Nanobody binding to Gem-associated protein 6

The target was Gem-associated protein 6 from Actinopteri, or possibly one domain of it.

Target sequence: MNEWREKKPQEWRRYVNNEVKVTAHEKQECQGWVFTVDPVSASVVLVNFQDTGRTCVTVVMGHAVEAVEILKEGGPEMEERLSSLFMPTGHHGLTKQELQHRKDSLRVWLEKNRIPVVEEGETLRVAGVLSVDPPYGPQDCSSSNEIILSRVQSLVQNNPVKM

Starting nanobody, numbered sequentially along the chain: QVQLQESGGGLVQAGGSLRLSCAASGRTSSLNAMGWFRQAPGKEREFVATINLNRDIEYYTDSVKGRFTISRDNAKNTVYLQMNSLKPDDTAVYYCAALSRRGARLLLLGNAGYWGQGTQVTVSS

Folding the sequences together gives this model.
Amino acid sequence: MNEWREKKPQEWRRYVNNEVKVTAHEKQECQGWVFTVDPVSASVVLVNFQDTGRTCVTVVMGHAVEAVEILKEGGPEMEERLSSLFMPTGHHGLTKQELQHRKDSLRVWLEKNRIPVVEEGETLRVAGVLSVDPPYGPQDCSSSNEIILSRVQSLVQNNPVKM
Amino acid sequence: QVQLQESGGGLVQAGGSLRLSCAASGRTSSLNAMGWFRQAPGKEREFVATINLNRDIEYYTDSVKGRFTISRDNAKNTVYLQMNSLKPDDTAVYYCAALSRRGARLLLLGNAGYWGQGTQVTVSS
């Protein structure tokens, strides 16, 4: 029985944004920053940043994980770097005014649907667990909770105010 | 709706190579990632390789790193899996999968939104 796979999702979340050493089958060891843990397979997604500026991503399958050791806790800078890693570059020509309008529209829409929203700079924090970044479309939602992610993405898609 | 069409599977001797293709059609502009999973008889479906379409970042399961290469053809919305140095343990049905949601920015077993029908790869000893 694999102790790693027996953990609850909240236990896996404590590893996210930390640098770990993963010991896998056949005594293989992988080291990197935890981007996420897949809640279905318990697979660990590790990120390594190369000196060349290149990013390497490794997936260790949950059934292959024998041990995970936290080596170093990530700070706010690393958390931001990881959270932005796969986002598309925001280069579709929207002005600051258009972005502010989208942000305000989405906040009003979500609050009409009784979902609490807090502004954290350019980011909307939704229900305490989901973030929406510019340009505030369904694709710009981020959460480790896929049920909440799916529900909020649907609401964002159905916002009657268009740009 | 997105449809995924796999091709390129077959029978090959150990040490050989195959190239799988997955063509996406429909609302493909909404896809964030495409990739490959596989399922051997009696085993769980497992991740093989994914490419993030926004950042052009590839990632692989450990057992295939150095042997398999994922790539894409943006003009045709097609993703390829070049499989070299094949082993009998690589025998499985290979499934193409796609992720349409930007918030779940990695294609993993838990968040795939679209699946192909699968193509059989058999590696004989």

All structures and changes in binding described here were predicted by computer, and none was measured experimentally.

1. R55G/L106F was predicted to bind worse than the starting nanobody, which remained the template (the best design so far). In the template, Arg55 of CDR2 hydrogen-bonded to the backbone of target Leu85 and Met87 and lay against Phe86 and Met87. Leu106 of CDR3 rested on a hydrophobic patch formed by target Phe35, Val45 and Phe86. Glycine removes the arginine's whole side chain, and phenylalanine needs more room than leucine. Either could have done harm, but the new design could not be placed reliably on the target.

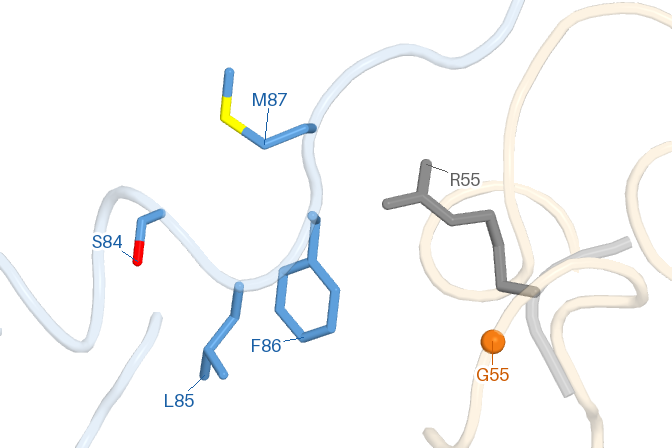
R55G beside target Ser84, Leu85, Phe86 and Met87, with the old side chain in gray, the new residue in orange and the target in blue. These views use one predicted model apiece and draw its polar contacts as dashes; the text follows the consensus of the predictions, so the two can differ.

2. N54I/L106F came out behind in the prediction. Asn54 of CDR2 had touched target Pro88, and its small polar amide gave way to a branched hydrocarbon. Again no dependable binding mode emerged. The recurrence of L106F suggested that an aromatic ring might crowd the patch around target Val45, although that mutation was never tested alone.

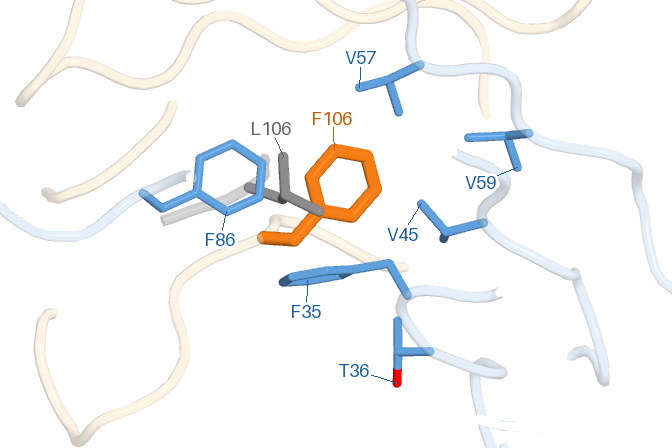
L106F among target Phe35, Thr36, Val45, Val57, Val59 and Phe86.

3. With G110N, the nanobody was predicted to bind worse. Gly110 of CDR3 had used its backbone to hydrogen-bond to target Asp38. The position of the new design was uncertain, so the fate of that bond was unknown. Asparagine may have been too large, or the wrong shape, for so close an approach.

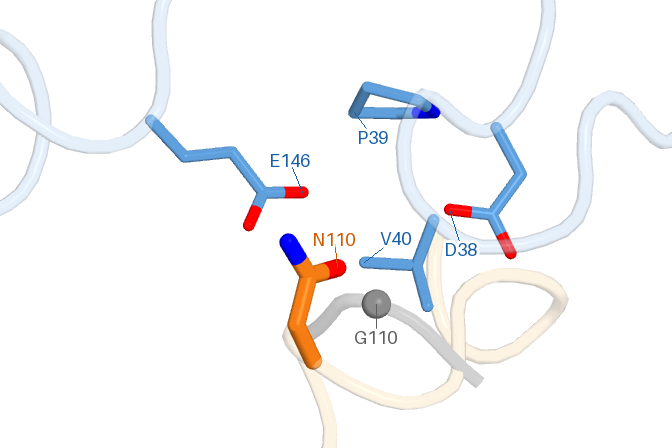
G110N laid onto the template's pose, near target Asp38, Pro39 and Val40.

4. R101S/L108N fell far behind the template in the prediction. Both positions lay in CDR3, where Arg101 had made no persistent contact and Leu108 had leaned on target Asp38 and Val45. Putting a polar amide beside a valine was a plausible cost, but with paired mutations and no trustworthy complex, the cause stayed open.

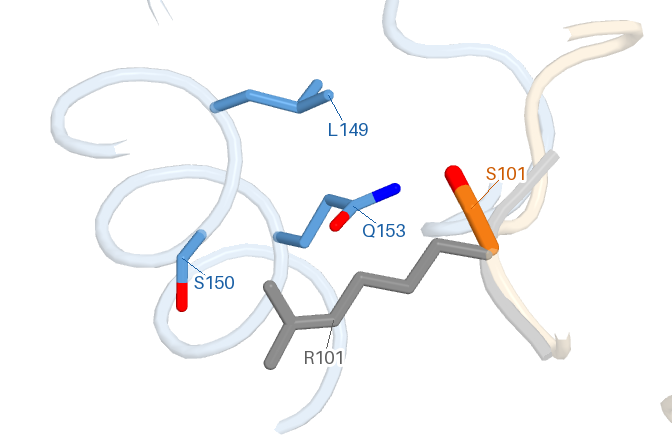
R101S laid onto the template's pose, near target Leu149, Ser150 and Gln153.

5. G103T was predicted to bind worse. Gly103 of CDR3 had no lasting contact with the target and the new design had no well-defined placement, so contacts did not explain the result. Glycine allows backbone angles that β-branched threonine resists, and the loop may have needed that freedom.

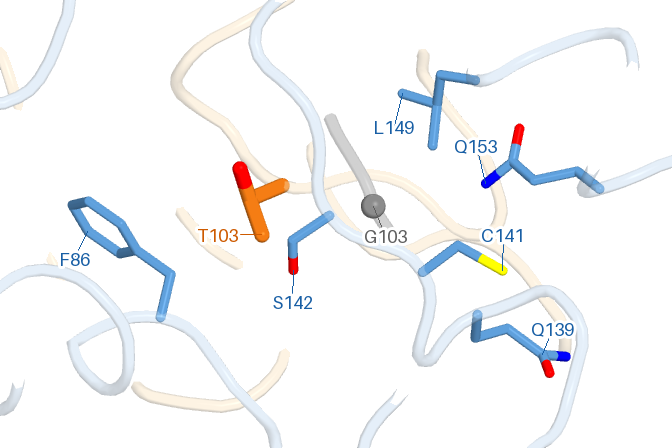
G103T laid onto the template's pose, near target Phe86, Gln139, Ser142 and Leu149.

6. For R102L/G103I, the prediction was much worse binding. Neither CDR3 residue had touched the target consistently, and the model again failed to settle on a complex. A second β-branched residue at position 103 fitted the idea of a strained loop, but losing the charge of Arg102 could also have mattered.

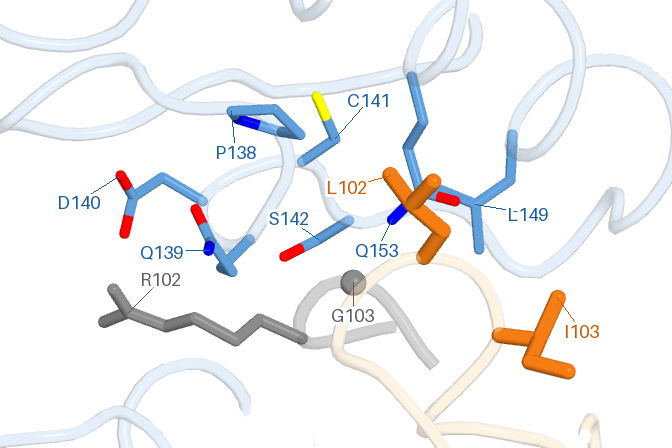
R102L/G103I laid onto the template's pose, near target Gln139, Asp140, Cys141 and Ser142.

7. Y59V came out far ahead in the prediction and became the template. Tyr59 of CDR2 had lain across Val57 and Val59 on a target strand, whereas the new valine touched target Val57 and Phe86. The nanobody shifted, and its Tyr60 gained a backbone-to-backbone hydrogen bond with target Val57, while its framework Phe47 lost contact with target Met61. Valine is compact and favors β-strands, so it probably let the backbones pair more closely while keeping the site hydrophobic.

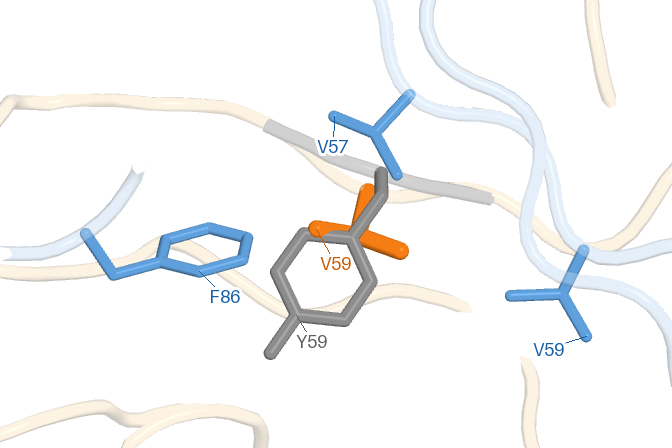
Y59V with target Val57, Val59 and Phe86, the old binder laid onto the new pose.

8. E58T was predicted to bind far worse than the new template. There, Glu58 of CDR2 formed a salt bridge with target Arg54. Threonine, shorter and uncharged, could not replace it and only grazed target Val57. The nanobody moved, and its Asn52, Arg55 and Arg105 all lost contact with target Phe86. The salt bridge may therefore have helped to orient a much wider part of the interface.

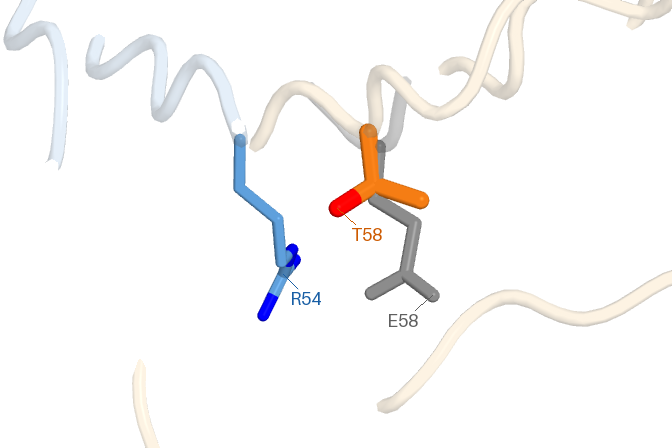
E58T with target Arg54, the old binder laid onto the new pose.

9. L106I was predicted to bind better and was carried forward alongside Y59V. The nanobody's position changed, but isoleucine met the same target residues as leucine had: Phe35, Val45 and Phe86. The contacts alone thus did not account for the gain. The two side chains are equal in size but branch at different atoms, so the patch may have been selecting for shape, which would also fit the earlier designs containing phenylalanine.

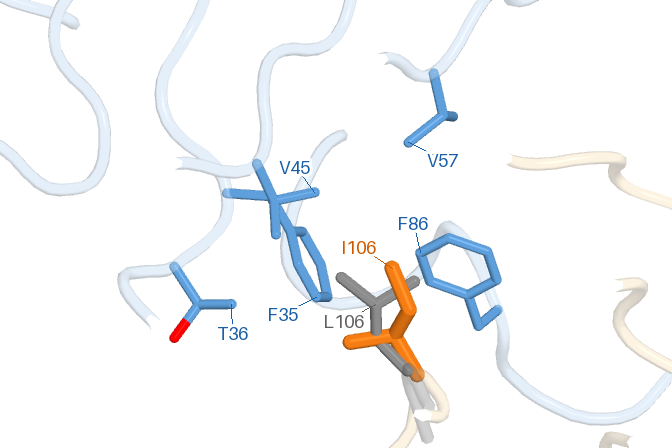
L106I among target Phe35, Val45 and Phe86, the old binder laid onto the new pose.

10. R105G came out behind in the prediction. In the template, Arg105 of CDR3 lay against the rings of target Phe35 and Phe86, while glycine only brushed Phe86. As the nanobody shifted, its Phe47 regained target Met61 and its Asn54 hydrogen-bonded to the backbone of Phe86. However, its Glu46 left Met61, and its Tyr60 lost the backbone pairing with target Val57 and Val59. The gains apparently did not make up for these losses.

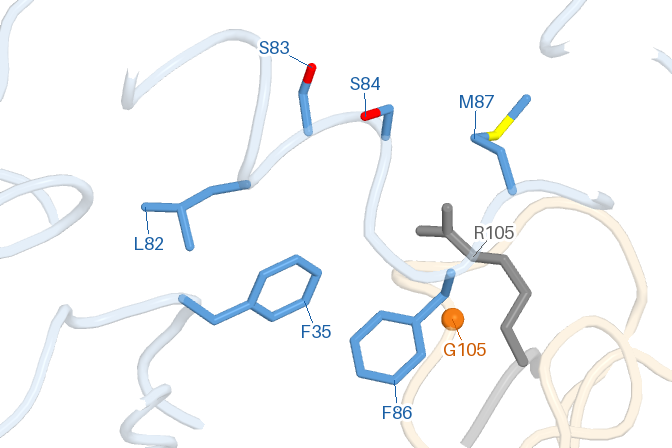
R105G near target Phe35, Phe86 and Met87.

11. R105F was also predicted to bind worse. The new ring touched target Phe86 and Pro88 but not Phe35. Both replacements for Arg105 had thus given up Phe35, suggesting that bulk alone was not enough. Arginine's long reach, or the attraction of its positive charge to aromatic rings, may have suited the site.

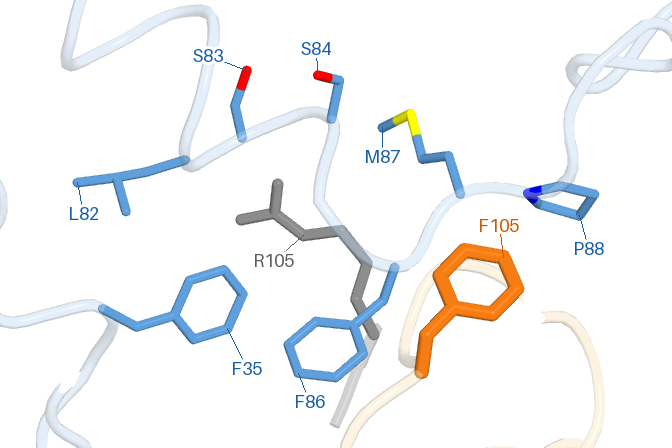
R105F near target Phe35, Phe86, Met87 and Pro88.

12. L109S came out about level in the prediction, and the template was kept. Leu109 of CDR3 had covered target Val40 and made a backbone hydrogen bond to Asp38, with which serine had only marginal contact. Nanobody Leu108 also left target Val45, and Gly110 lost its bond to Asp38. The contacts did not explain why these losses cost so little.

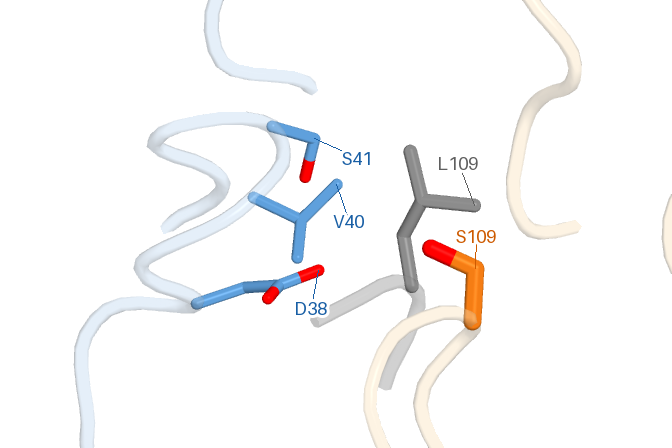
L109S near target Asp38, Val40 and Ser41.

13. With I57V, predicted binding was worse. Ile57 of CDR2 had reached both Leu85 and Phe86 of the target, but valine, one carbon shorter, kept only Phe86. Nanobody Arg55 picked up a contact with target Thr89, which seemingly did not offset the smaller hydrophobic surface.

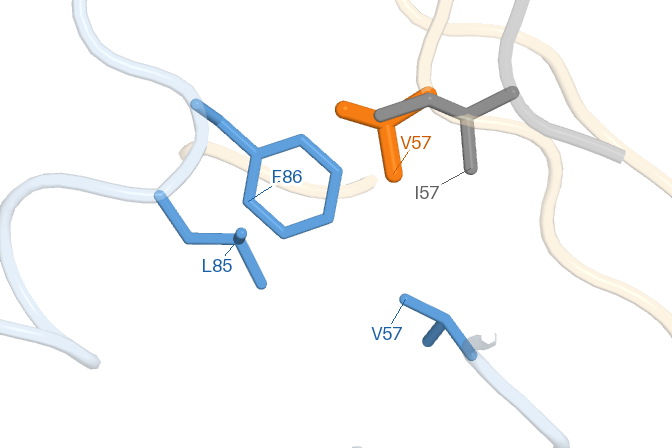
I57V near target Val57, Leu85 and Phe86.

14. R101L/G110S came out ahead in the prediction, and both mutations entered the template. Leu101, like the arginine before it, had no regular contact with the target. Ser110 kept the backbone hydrogen bond to target Asp38, added a side-chain bond to the same residue and nestled against Pro39 and Val40. A small hydroxyl group is a good partner for a carboxylate and might fit where asparagine had not. The serine was the more visible explanation, but neither mutation was tested alone.

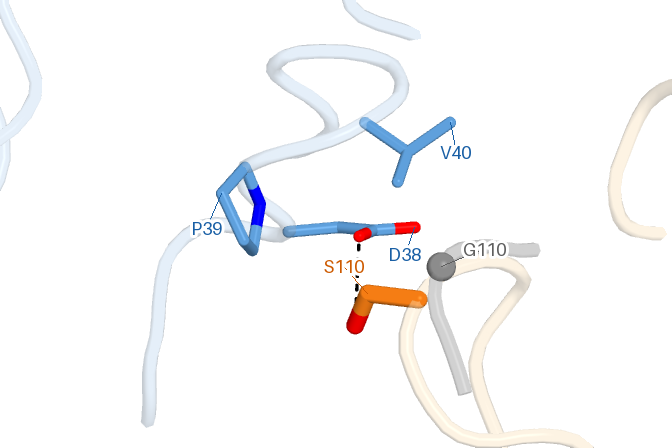
G110S beside target Asp38, Pro39 and Val40.

15. R55Y was predicted to bind worse. In the template, Arg55 hydrogen-bonded to the backbone of target Leu85 and stretched along Phe86, Met87 and Pro88. Tyrosine kept only Phe86 and Pro88. The nanobody shifted, separating its Asn54 from target Pro88, its Ile57 from Leu85 and its Ile106 from Val45. A rigid ring probably could not follow this loop as a flexible hydrogen-bond donor did.

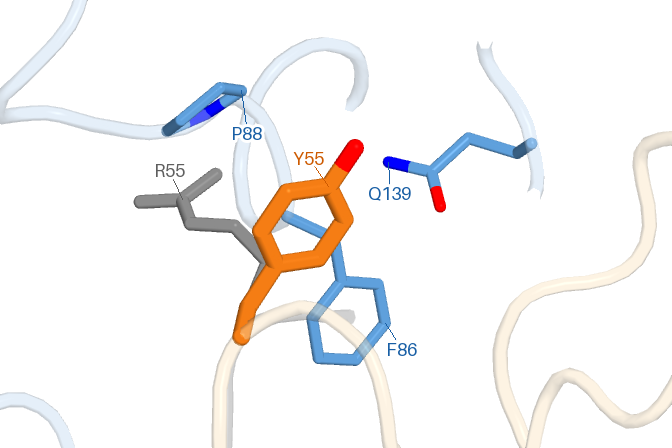
R55Y near target Phe86, Pro88 and Gln139, the old binder laid onto the new pose.

The best design overall was design 14, carrying Y59V/R101L/L106I/G110S. It was predicted to bind far better than the starting nanobody, with a confidently modelled interface.

Final sequence: QVQLQESGGGLVQAGGSLRLSCAASGRTSSLNAMGWFRQAPGKEREFVATINLNRDIEVYTDSVKGRFTISRDNAKNTVYLQMNSLKPDDTAVYYCAALSLRGARILLLSNAGYWGQGTQVTVSS

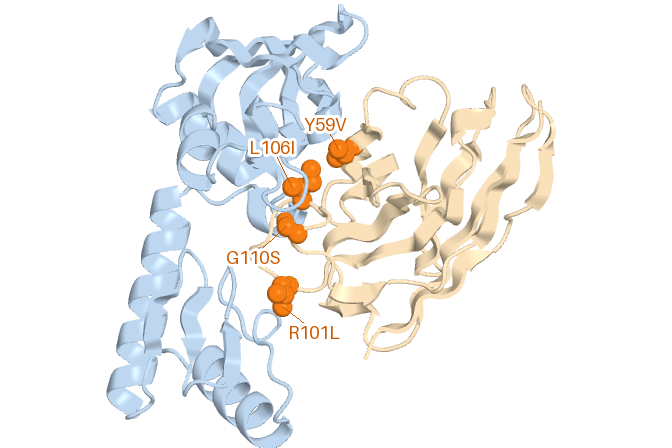
The final complex, with the target in pale blue, the nanobody in pale orange and the side chains that differ from the start as orange spheres.

Taken together, the predictions favored well-fitted aliphatic side chains around target Phe86: valine at nanobody position 59 and isoleucine at 57 and 106. They also favored backbone pairing with the target strand from Val57 to Val59, made in the final design by nanobody Tyr60 and Asp62. Arginine was preferred at 55, along the target's Leu85 to Pro88 stretch, and at 105, against Phe35. Glutamate was preferred at 58, although its salt bridge was not among the final contacts. Near target Asp38, the best design had a small hydrogen-bonding serine at 110, while position 109 tolerated either leucine or serine. Framework contacts, never varied, joined nanobody Glu44 to target Arg5, Glu46 to Met61 and His63, and Lys65 to Thr58.

The predictions argued against aromatic rings at 55, 59, 105 and possibly 106, against trimming the side chains at 57, 58 or 105, and against asparagine at 110. They also disfavored β-branched replacements for Gly103, even though it made no consistent contact with the target.